Target, a DUF3368 domain-containing protein from Cytophagales: MVIIADTSCLIVLRKIGLLTLLRELYKTVTVTNIVANECKFLLPDWIEILPIQPSAFLSELQQKLDAGEATSIALANSLPECILIIDEAKGRSVAKELNISIIGTLGVLLKAKETGLVHSMSRLLNELRLKTDFRFSKEIERAILIKAGEL

Starting design, an 88-residue minibinder: GAKELKKALNAFLDSGATDPELFKAFNKEAIEFLKEYKKKEKSEKEEITDEEYDVQQMLWQIYEILFKDIDTENVDEEGIEIISEKIQ

This is the structural model for those sequences.
């Protein structure tokens, strides 16, 4: 099982000081060289960086998606078993059409709560609002808090 | 429409996502919205609005969050009906 991350989750988790959560949940995470460059910070050693090669398929994806998303989906599509961490709605839709298993940043945080790595989902959601540009609807927040057992 | 779907969804969530009658009402609105969305998606004469796209994306995320034990490849009209039967 390979865990592939798009840029958004890495930036968001870093901004709230929880990038190491990915190591605790998954041991290692893989990113493309394009995603690594988009992050604008030094990635820790446990994040593997894979170069992505040009292809017709990647070119098709890049017509719809930004480079980080397109390369992440192309990498995920080349693997027999993976989970792609991706937040952007269009990228998520494309990944689902390709039968790629996906999870978002909120899903990663919910899994951390369920496994006992974090204690308060409500606090994490407040941290996201205060420290990042990551946003979510009231309905999604309520669903997450209900699932976390905090509503 | 999207307004009625959000109203039914919020009522269901206000119950803690446990009331079977509120779930039935939400699920009915969700099925109607997704059927209309699918018709527009296939139509050359009608366009999906940004709001409709956002609501459709939110709706799938809500199902994924609340009902992760369900087939995650594609949650469509049939998937929603299966979820509805499991909760009843």
């Amino acid at each position: 099982m390979v865990i592939i991350a798009d840029t958004s989750c890495l930036i968001v988790l870093r901004k709230i000081g929880l990038l190491t959560l990915l190591r605790e949940l998954y041991k290692t995470v893989t990113v493309t060289n394009i995603v690594a460059n988009e992050c604008k910070f030094l990635l820790p050693d446990w994040i593997e960086i894979l170069p992505i090669q040009p292809s017709a398929f990647l070119s098709e994806l890049q017509q719809k998606l930004d480079a980080g998303e397109a390369t992440s989906i192309a990498l995920a599509n080349s693997l027999p078993e993976c989970i792609l961490i991706i937040d952007e709605a269009k990228g998520r839709s494309v990944a689902k059409e390709l039968n790629i298993s996906i999870i978002g940043t909120l899903g990663v945080l919910l899994k951390a709560k369920e496994t006992g790595l974090v204690h308060s989902m409500s606090r994490l959601l407040n941290e996201l609002r205060l420290k990042t540009d990551f946003r979510f609807s009231k309905e999604i927040e309520r669903a997450i808090l209900i699932k976390a057992g905090e509503l | 429409g999207a307004k009625e779907l959000k109203k039914a969804l919020n009522a269901f969530l206000d119950s803690g996502a446990t009331d079977p009658e509120l779930f039935k009402a939400f699920n009915k609105e969700a099925i109607e919205f997704l059927k209309e969305y699918k018709k527009k998606e296939k139509s050359e004469k009608e366009e999906i609005t940004d709001e409709e796209y956002d609501v459709q994306q939110m709706l799938w995320q809500i199902y994924e969050i609340l009902f992760k034990d369900i087939d995650t490849e594609n949650v469509d009209e049939e998937g929603i009906e299966i979820i509805s039967e499991k909760i009843q």

The site has two main patches: one around target Ala89, Arg92 and Lys96, and a helix running from Lys138 to Lys147. The binder's first helix lies against the latter, while its third helix spans both. Below, residues numbered 87 or higher are the target's, and lower numbers are the binder's. Nothing here was measured, and all structures and binding effects are computer predictions. Each mutant is compared with the parent sequence, the best design up to that point.

Problem: What does Gly16Lys/Lys35Arg/Lys68Gly/Glu73Gly do? Gly16, in a loop, grazes target Ile146, and the other three make no lasting contact.

Solution: Predicted affinity is higher, and this mutant becomes the parent sequence. Lys16 rests against target Leu151 and Gly73 brushes Lys96 and Glu97, although Ala17 leaves Ile146. Lysine's long hydrocarbon stem may supply useful packing, but the four mutations cannot be separated.

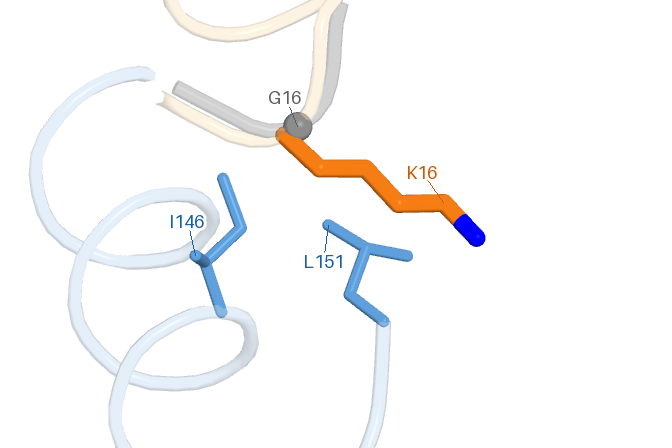
Gly16Lys near target Ile146 and Leu151, with the old side chain gray, the new one orange and target residues blue. Each close-up shows one of several predicted models, with close polar atoms joined by dashes; the text follows the consensus of the predictions, so the two can differ.

Problem: How does Leu9Tyr/Leu13Ile/Ile62Phe/Leu66Phe fare? These four residues line the target helix, together covering Glu139, Ile140, Arg142, Ala143 and Ile146.

Solution: The combination is expected to hurt. Tyr9 hydrogen-bonds to the Glu139 backbone and Phe66 reaches further, but Ile13 loses Glu139, and Phe62 trades Glu139 and Ile140 for Ala143. Tyr53 also loses its backbone hydrogen bonds. Three new rings may fit this surface poorly.

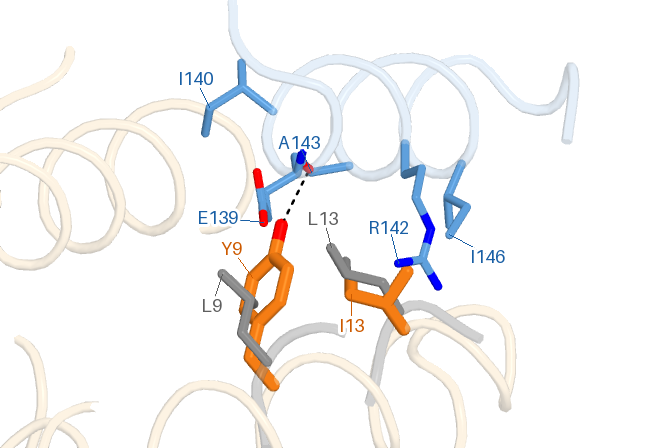
Leu13Ile and Leu9Tyr beside target Glu139, Arg142, Ala143 and Ile146.

Problem: What about Glu47Lys/Gln57Trp? Glu47 has no regular partner, while Gln57 sits against target Ala89.

Solution: Predicted affinity is lower. Trp57 still touches Ala89 and Lys47 finds no partner, but Tyr53 loses its hydrogen bonds to the Ala89 and Lys90 backbone. The bulky ring may disturb its neighbor one helical turn away.

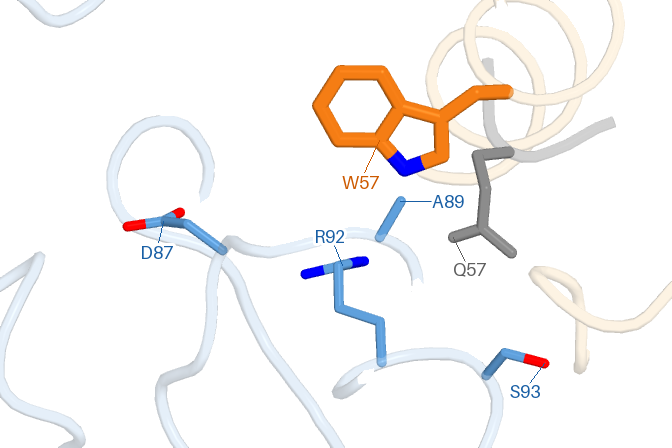
Gln57Trp with target Asp87, Ala89, Arg92 and Ser93.

Problem: What follows from Leu13Ile/Glu64Asp? Leu13 touches target Glu139, Arg142, Ala143 and Ile146, and Glu64, on the third helix, forms a salt bridge with Arg92.

Solution: This pair is expected to hurt badly. The binder shifts, and Ile13 loses Ile146. Asp64 keeps the bridge and bonds to the Gly104 backbone, but lies near the like-charged Asp87. Even conservative swaps alter reach and shape, and either could be responsible.

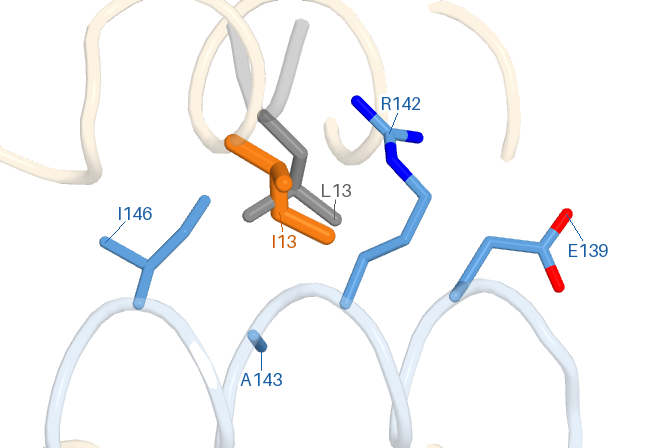
Leu13Ile against target Glu139, Arg142, Ala143 and Ile146.

Problem: How does Gln61Asp/Asn74Gln compare? Gln61, on the third helix, leans on target Ile140, and the loop residue Asn74 has no stable contact.

Solution: These mutations are expected to help, and both are carried forward. In a shifted pose, Asp61 keeps Ile140 and forms a salt bridge with Arg92, despite nearby Asp87. Gln74 hydrogen-bonds to the side chain and backbone of Ser93, and Tyr53 bonds to Glu88. Better charge pairing and glutamine's extra reach could both contribute.

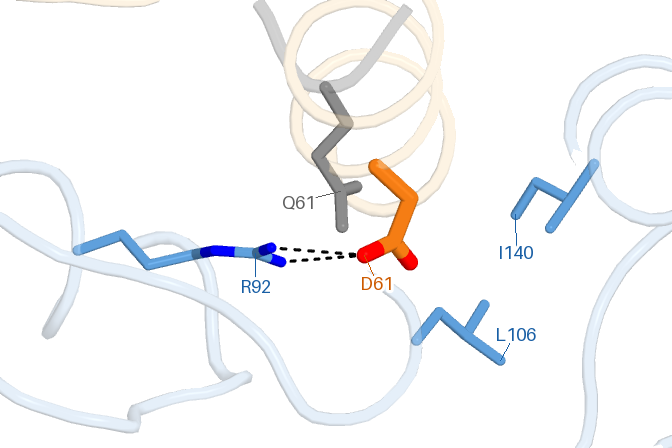
Gln61Asp among target Arg92, Leu106 and Ile140.

Problem: What happens with Lys6Leu/Lys16Phe/Glu41Asp/Gln56Asp? Lys16 contacts target Leu151, while Lys6, Glu41 and Gln56 only skim Glu139, Lys90 and Ala89, respectively.

Solution: Predicted affinity is much lower. The binder cannot be placed reliably, so there are no contacts to explain the drop.

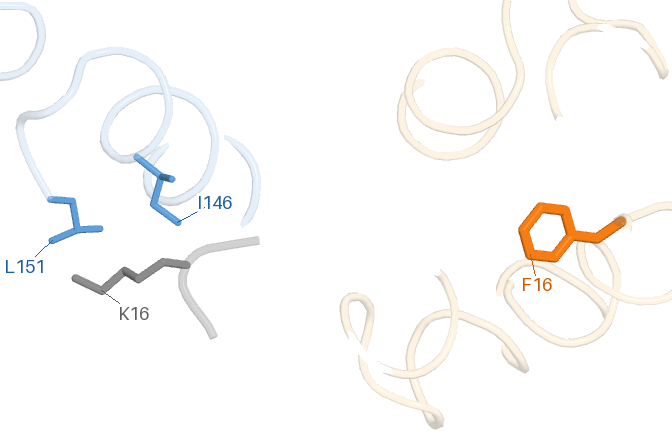
Lys16Phe, overlaid on the earlier design's pose, near target Ile146 and Leu151.

Problem: What does Asp50Lys/Gln56Tyr bring? Both sit on the third helix, where Asp50 has no consistent partner and Gln56 just reaches target Ala89.

Solution: Predicted affinity rises, giving a new parent sequence. Tyr56 settles against Ala89, and Tyr53 regains its packing and backbone hydrogen bond there. Alanine's small side chain plausibly leaves room for a flat ring. Lys50 makes no steady contact, though its charge could still matter.

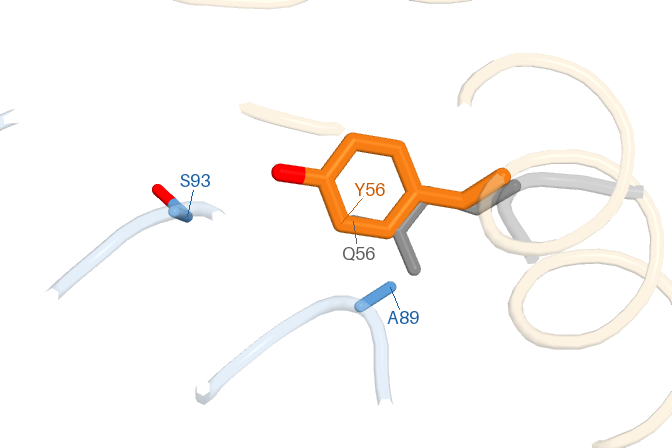
Gln56Tyr beside target Ala89 and Ser93.

Problem: How does Asn10Ile/Tyr53Phe turn out? Asn10, on the first helix, hydrogen-bonds to target Glu139 and Arg142. Tyr53 covers Ala89 and bonds to its backbone and to Glu88.

Solution: The pair is expected to hurt a great deal. Ile10 hardly reaches Glu139, and Phe53 retains only the packing. Both side chains lose their polar groups, and the missing hydrogen bonds probably account for the drop.

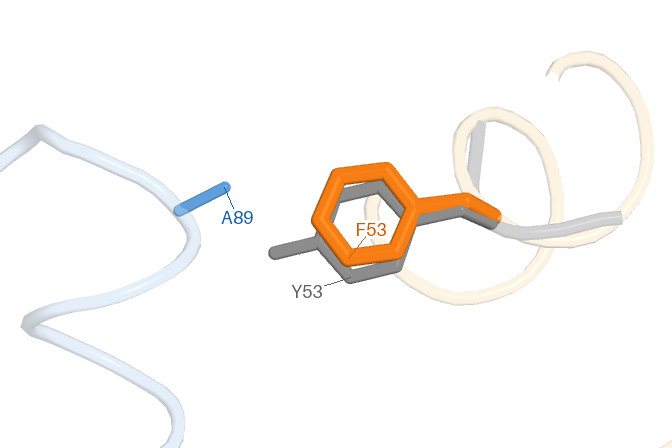
Tyr53Phe at target Ala89, with the old binder overlaid on the new pose.

Problem: And Lys6Leu/Asn10Trp? Lys6 grazes target Glu139, while Asn10 bonds to both Glu139 and Arg142.

Solution: Here predicted affinity falls. Leu6 remains marginal, while Trp10 spreads over Lys138, Glu139 and Arg142 but hydrogen-bonds only to Glu139. Tyr53 also loses Glu88. Extra surface apparently cannot replace asparagine's ability to both donate and accept hydrogen bonds.

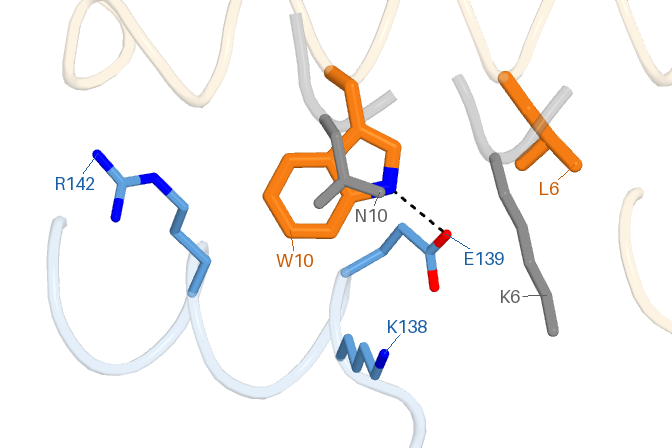
Asn10Trp and Lys6Leu with target Lys138, Glu139 and Arg142.

Problem: What is the effect of Ala2Ile/Gln57Phe? Ala2 has no regular contact, and Gln57 now hydrogen-bonds to the backbone of target Asp87 and Ala89.

Solution: They are expected to hurt. Ile2 stays unengaged, and Phe57 packs against Ala89 and Ser93 but cannot keep glutamine's bonds. As with Trp57, Tyr53 loses hydrogen bonds too, suggesting that a ring here disrupts this polar cluster.

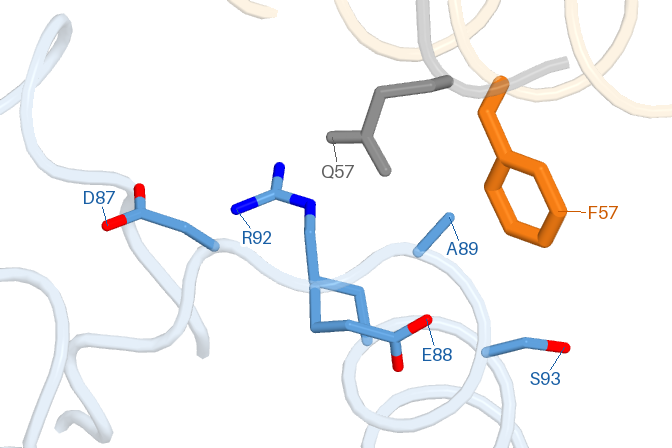
Gln57Phe with target Asp87, Glu88, Ala89, Arg92 and Ser93.

Problem: Where does Tyr56Lys/Trp60Glu/Asp61Lys/Leu66Phe lead? Tyr56 touches target Ala89, and Trp60 covers Ala89, Arg92, Ser93, Lys96 and Ile102. Asp61 pairs with Arg92, and Leu66 meets Ala143 and Lys147.

Solution: It leads to lower predicted affinity. Glu60 gains a salt bridge with Lys96 but gives up tryptophan's broad packing. Lys56 loses Ala89, Lys61 loses Arg92, and Phe66 loses Lys147. The new charge pair seems too little compensation.

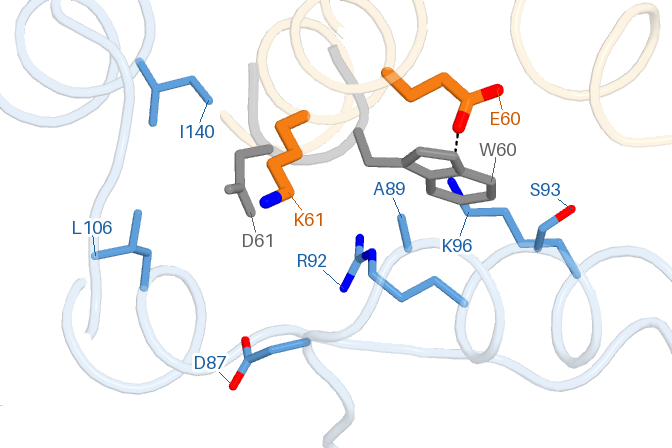
Trp60Glu and Asp61Lys near target Ala89, Arg92, Lys96 and Ile140.

Problem: How about Lys6Leu/Leu9Phe? On the first helix, Lys6 brushes target Glu139 and Leu9 rests against it.

Solution: Predicted affinity drops. Both new residues pack against Glu139, but Met58 and Ile62 lose it, and Leu66 leaves Ala143. Added bulk on the first helix may displace the third.

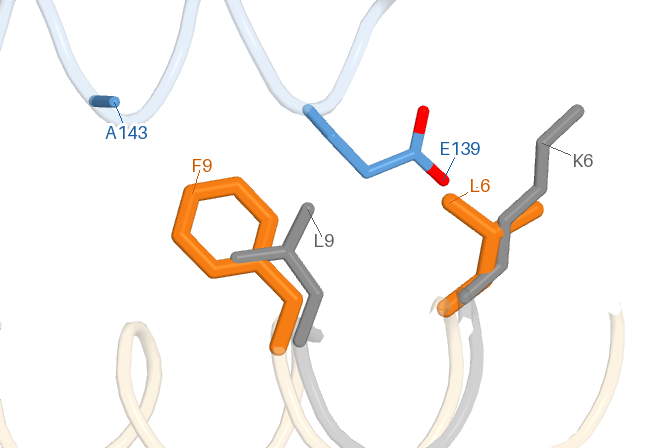
Leu9Phe and Lys6Leu near target Glu139 and Ala143.

Problem: What comes of Met58Leu/Glu64Met? Met58 contacts target Glu139 and Ile140. Glu64 pairs with Arg92, touches Ile103 and hydrogen-bonds to the backbone of Gly104 and Gly107.

Solution: This mutant is expected to hurt binding. Leu58 keeps both partners, whereas Met64 holds none. The likelier cause is losing the carboxylate, which suits both arginine and backbone NH groups.

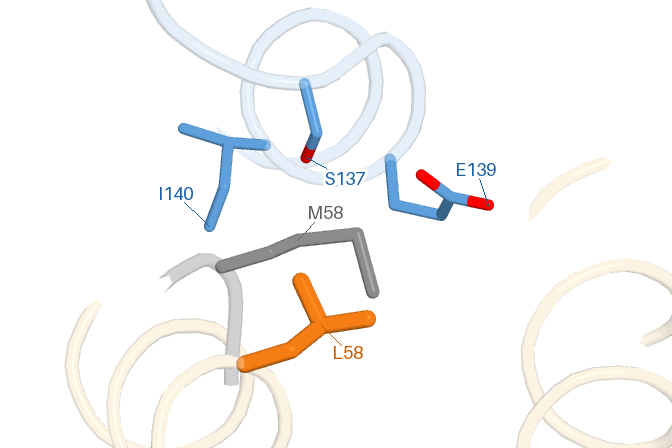
Met58Leu beside target Ser137, Glu139 and Ile140.

Problem: What if the same positions, with the same partners, become Met58Val/Glu64Arg?

Solution: Predicted affinity is far lower. The shorter Val58 keeps only Ile140. Arg64 bonds to the Ile102 backbone but brings positive charge close to Arg92 and Lys96, probably turning attraction into repulsion.

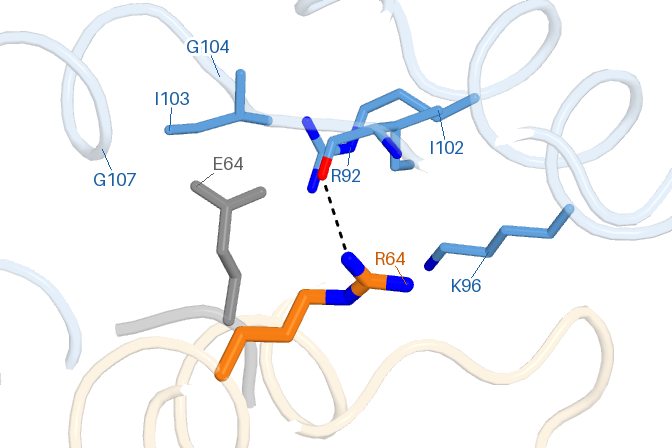
Glu64Arg among target Arg92, Lys96, Ile102, Gly104 and Gly107.

Problem: How does Tyr56His/Asp61Asn perform? Tyr56 lies against target Ala89, and Asp61 touches Ile140 while pairing with Arg92.

Solution: The changes are expected to hurt considerably. His56 loses Ala89, and the neutral Asn61 keeps Ile140 without the salt bridge. Tyr53 and Gln57 also lose backbone bonds, so this whole patch appears to loosen, though neither mutation is isolated.

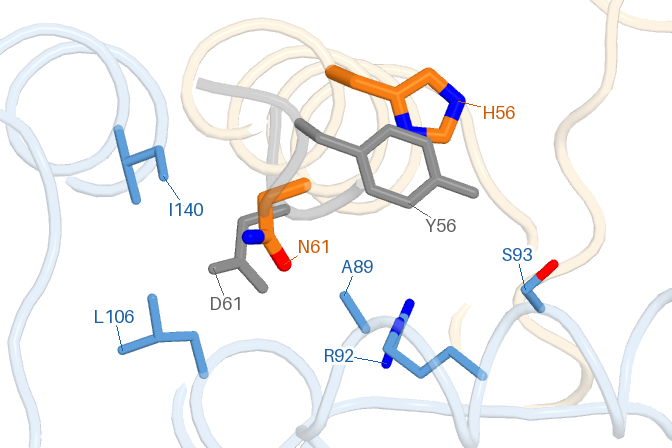
Asp61Asn and Tyr56His near target Ala89, Arg92 and Ile140.

Problem: What does Leu13Phe/Lys16Phe do? Leu13 lies along target Glu139, Arg142, Ala143 and Ile146, while Lys16 now only grazes Ile146 and Leu151.

Solution: Predicted affinity falls sharply. Phe13 keeps all of leucine's partners and Phe16 packs against Leu151, so local contacts do not explain it. Distant Tyr53 loses its hydrogen bonds, hinting that the rings alter how the binder sits.

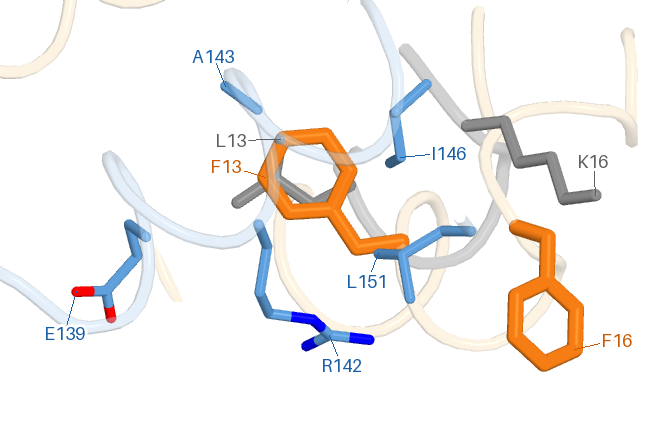
Leu13Phe and Lys16Phe with target Glu139, Arg142, Ile146 and Leu151.

The best design combines Gly16Lys/Lys35Arg/Lys68Gly/Glu73Gly, Gln61Asp/Asn74Gln and Asp50Lys/Gln56Tyr. Its interface is confidently modelled, and its predicted affinity is much higher than the starting design's.

Final sequence: GAKELKKALNAFLDSKATDPELFKAFNKEAIEFLREYKKKEKSEKEEITKEEYDVYQMLWDIYEILFGDIDTGQVDEEGIEIISEKIQ

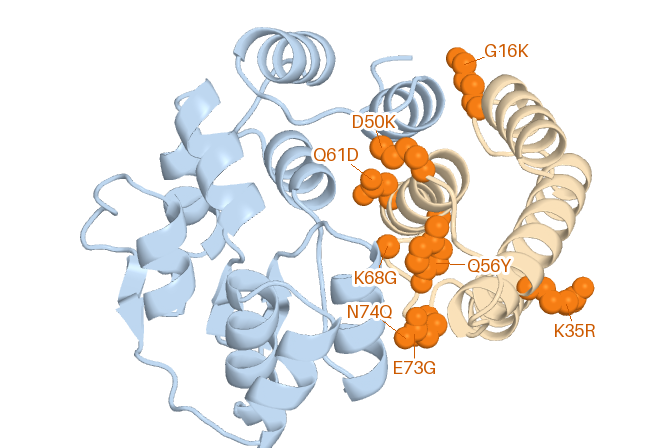
The final complex, with the target pale blue, the binder pale orange and side chains that differ from the start as orange spheres.

For this target, the predictions favor acidic side chains facing Arg92: Asp61, and Glu64, which also reaches the Gly104 and Gly107 backbone. Around target Ala89 they favor aromatic packing from Tyr56 and Trp60, with hydrogen bonds from Tyr53 and Gln57. Binder Gln74 and Asp71 extend this patch to Ser93 and Lys96.

Along the target helix, they favor polar Asn10 and acidic Asp14 at Glu139 and Arg142, alongside nonaromatic hydrophobic residues: Leu9, Leu13, Met58, Ile62, Ile65 and Leu66.

Because every mutant combines mutations, individual preferences remain inferences. With that caveat, the predictions argue against rings at positions 9, 13, 16, 57, 62 and 66, branching close to the backbone at 13, neutral or positive residues at 61 and 64, and trading the hydrogen bonds at 10 and 53 for hydrophobic surface.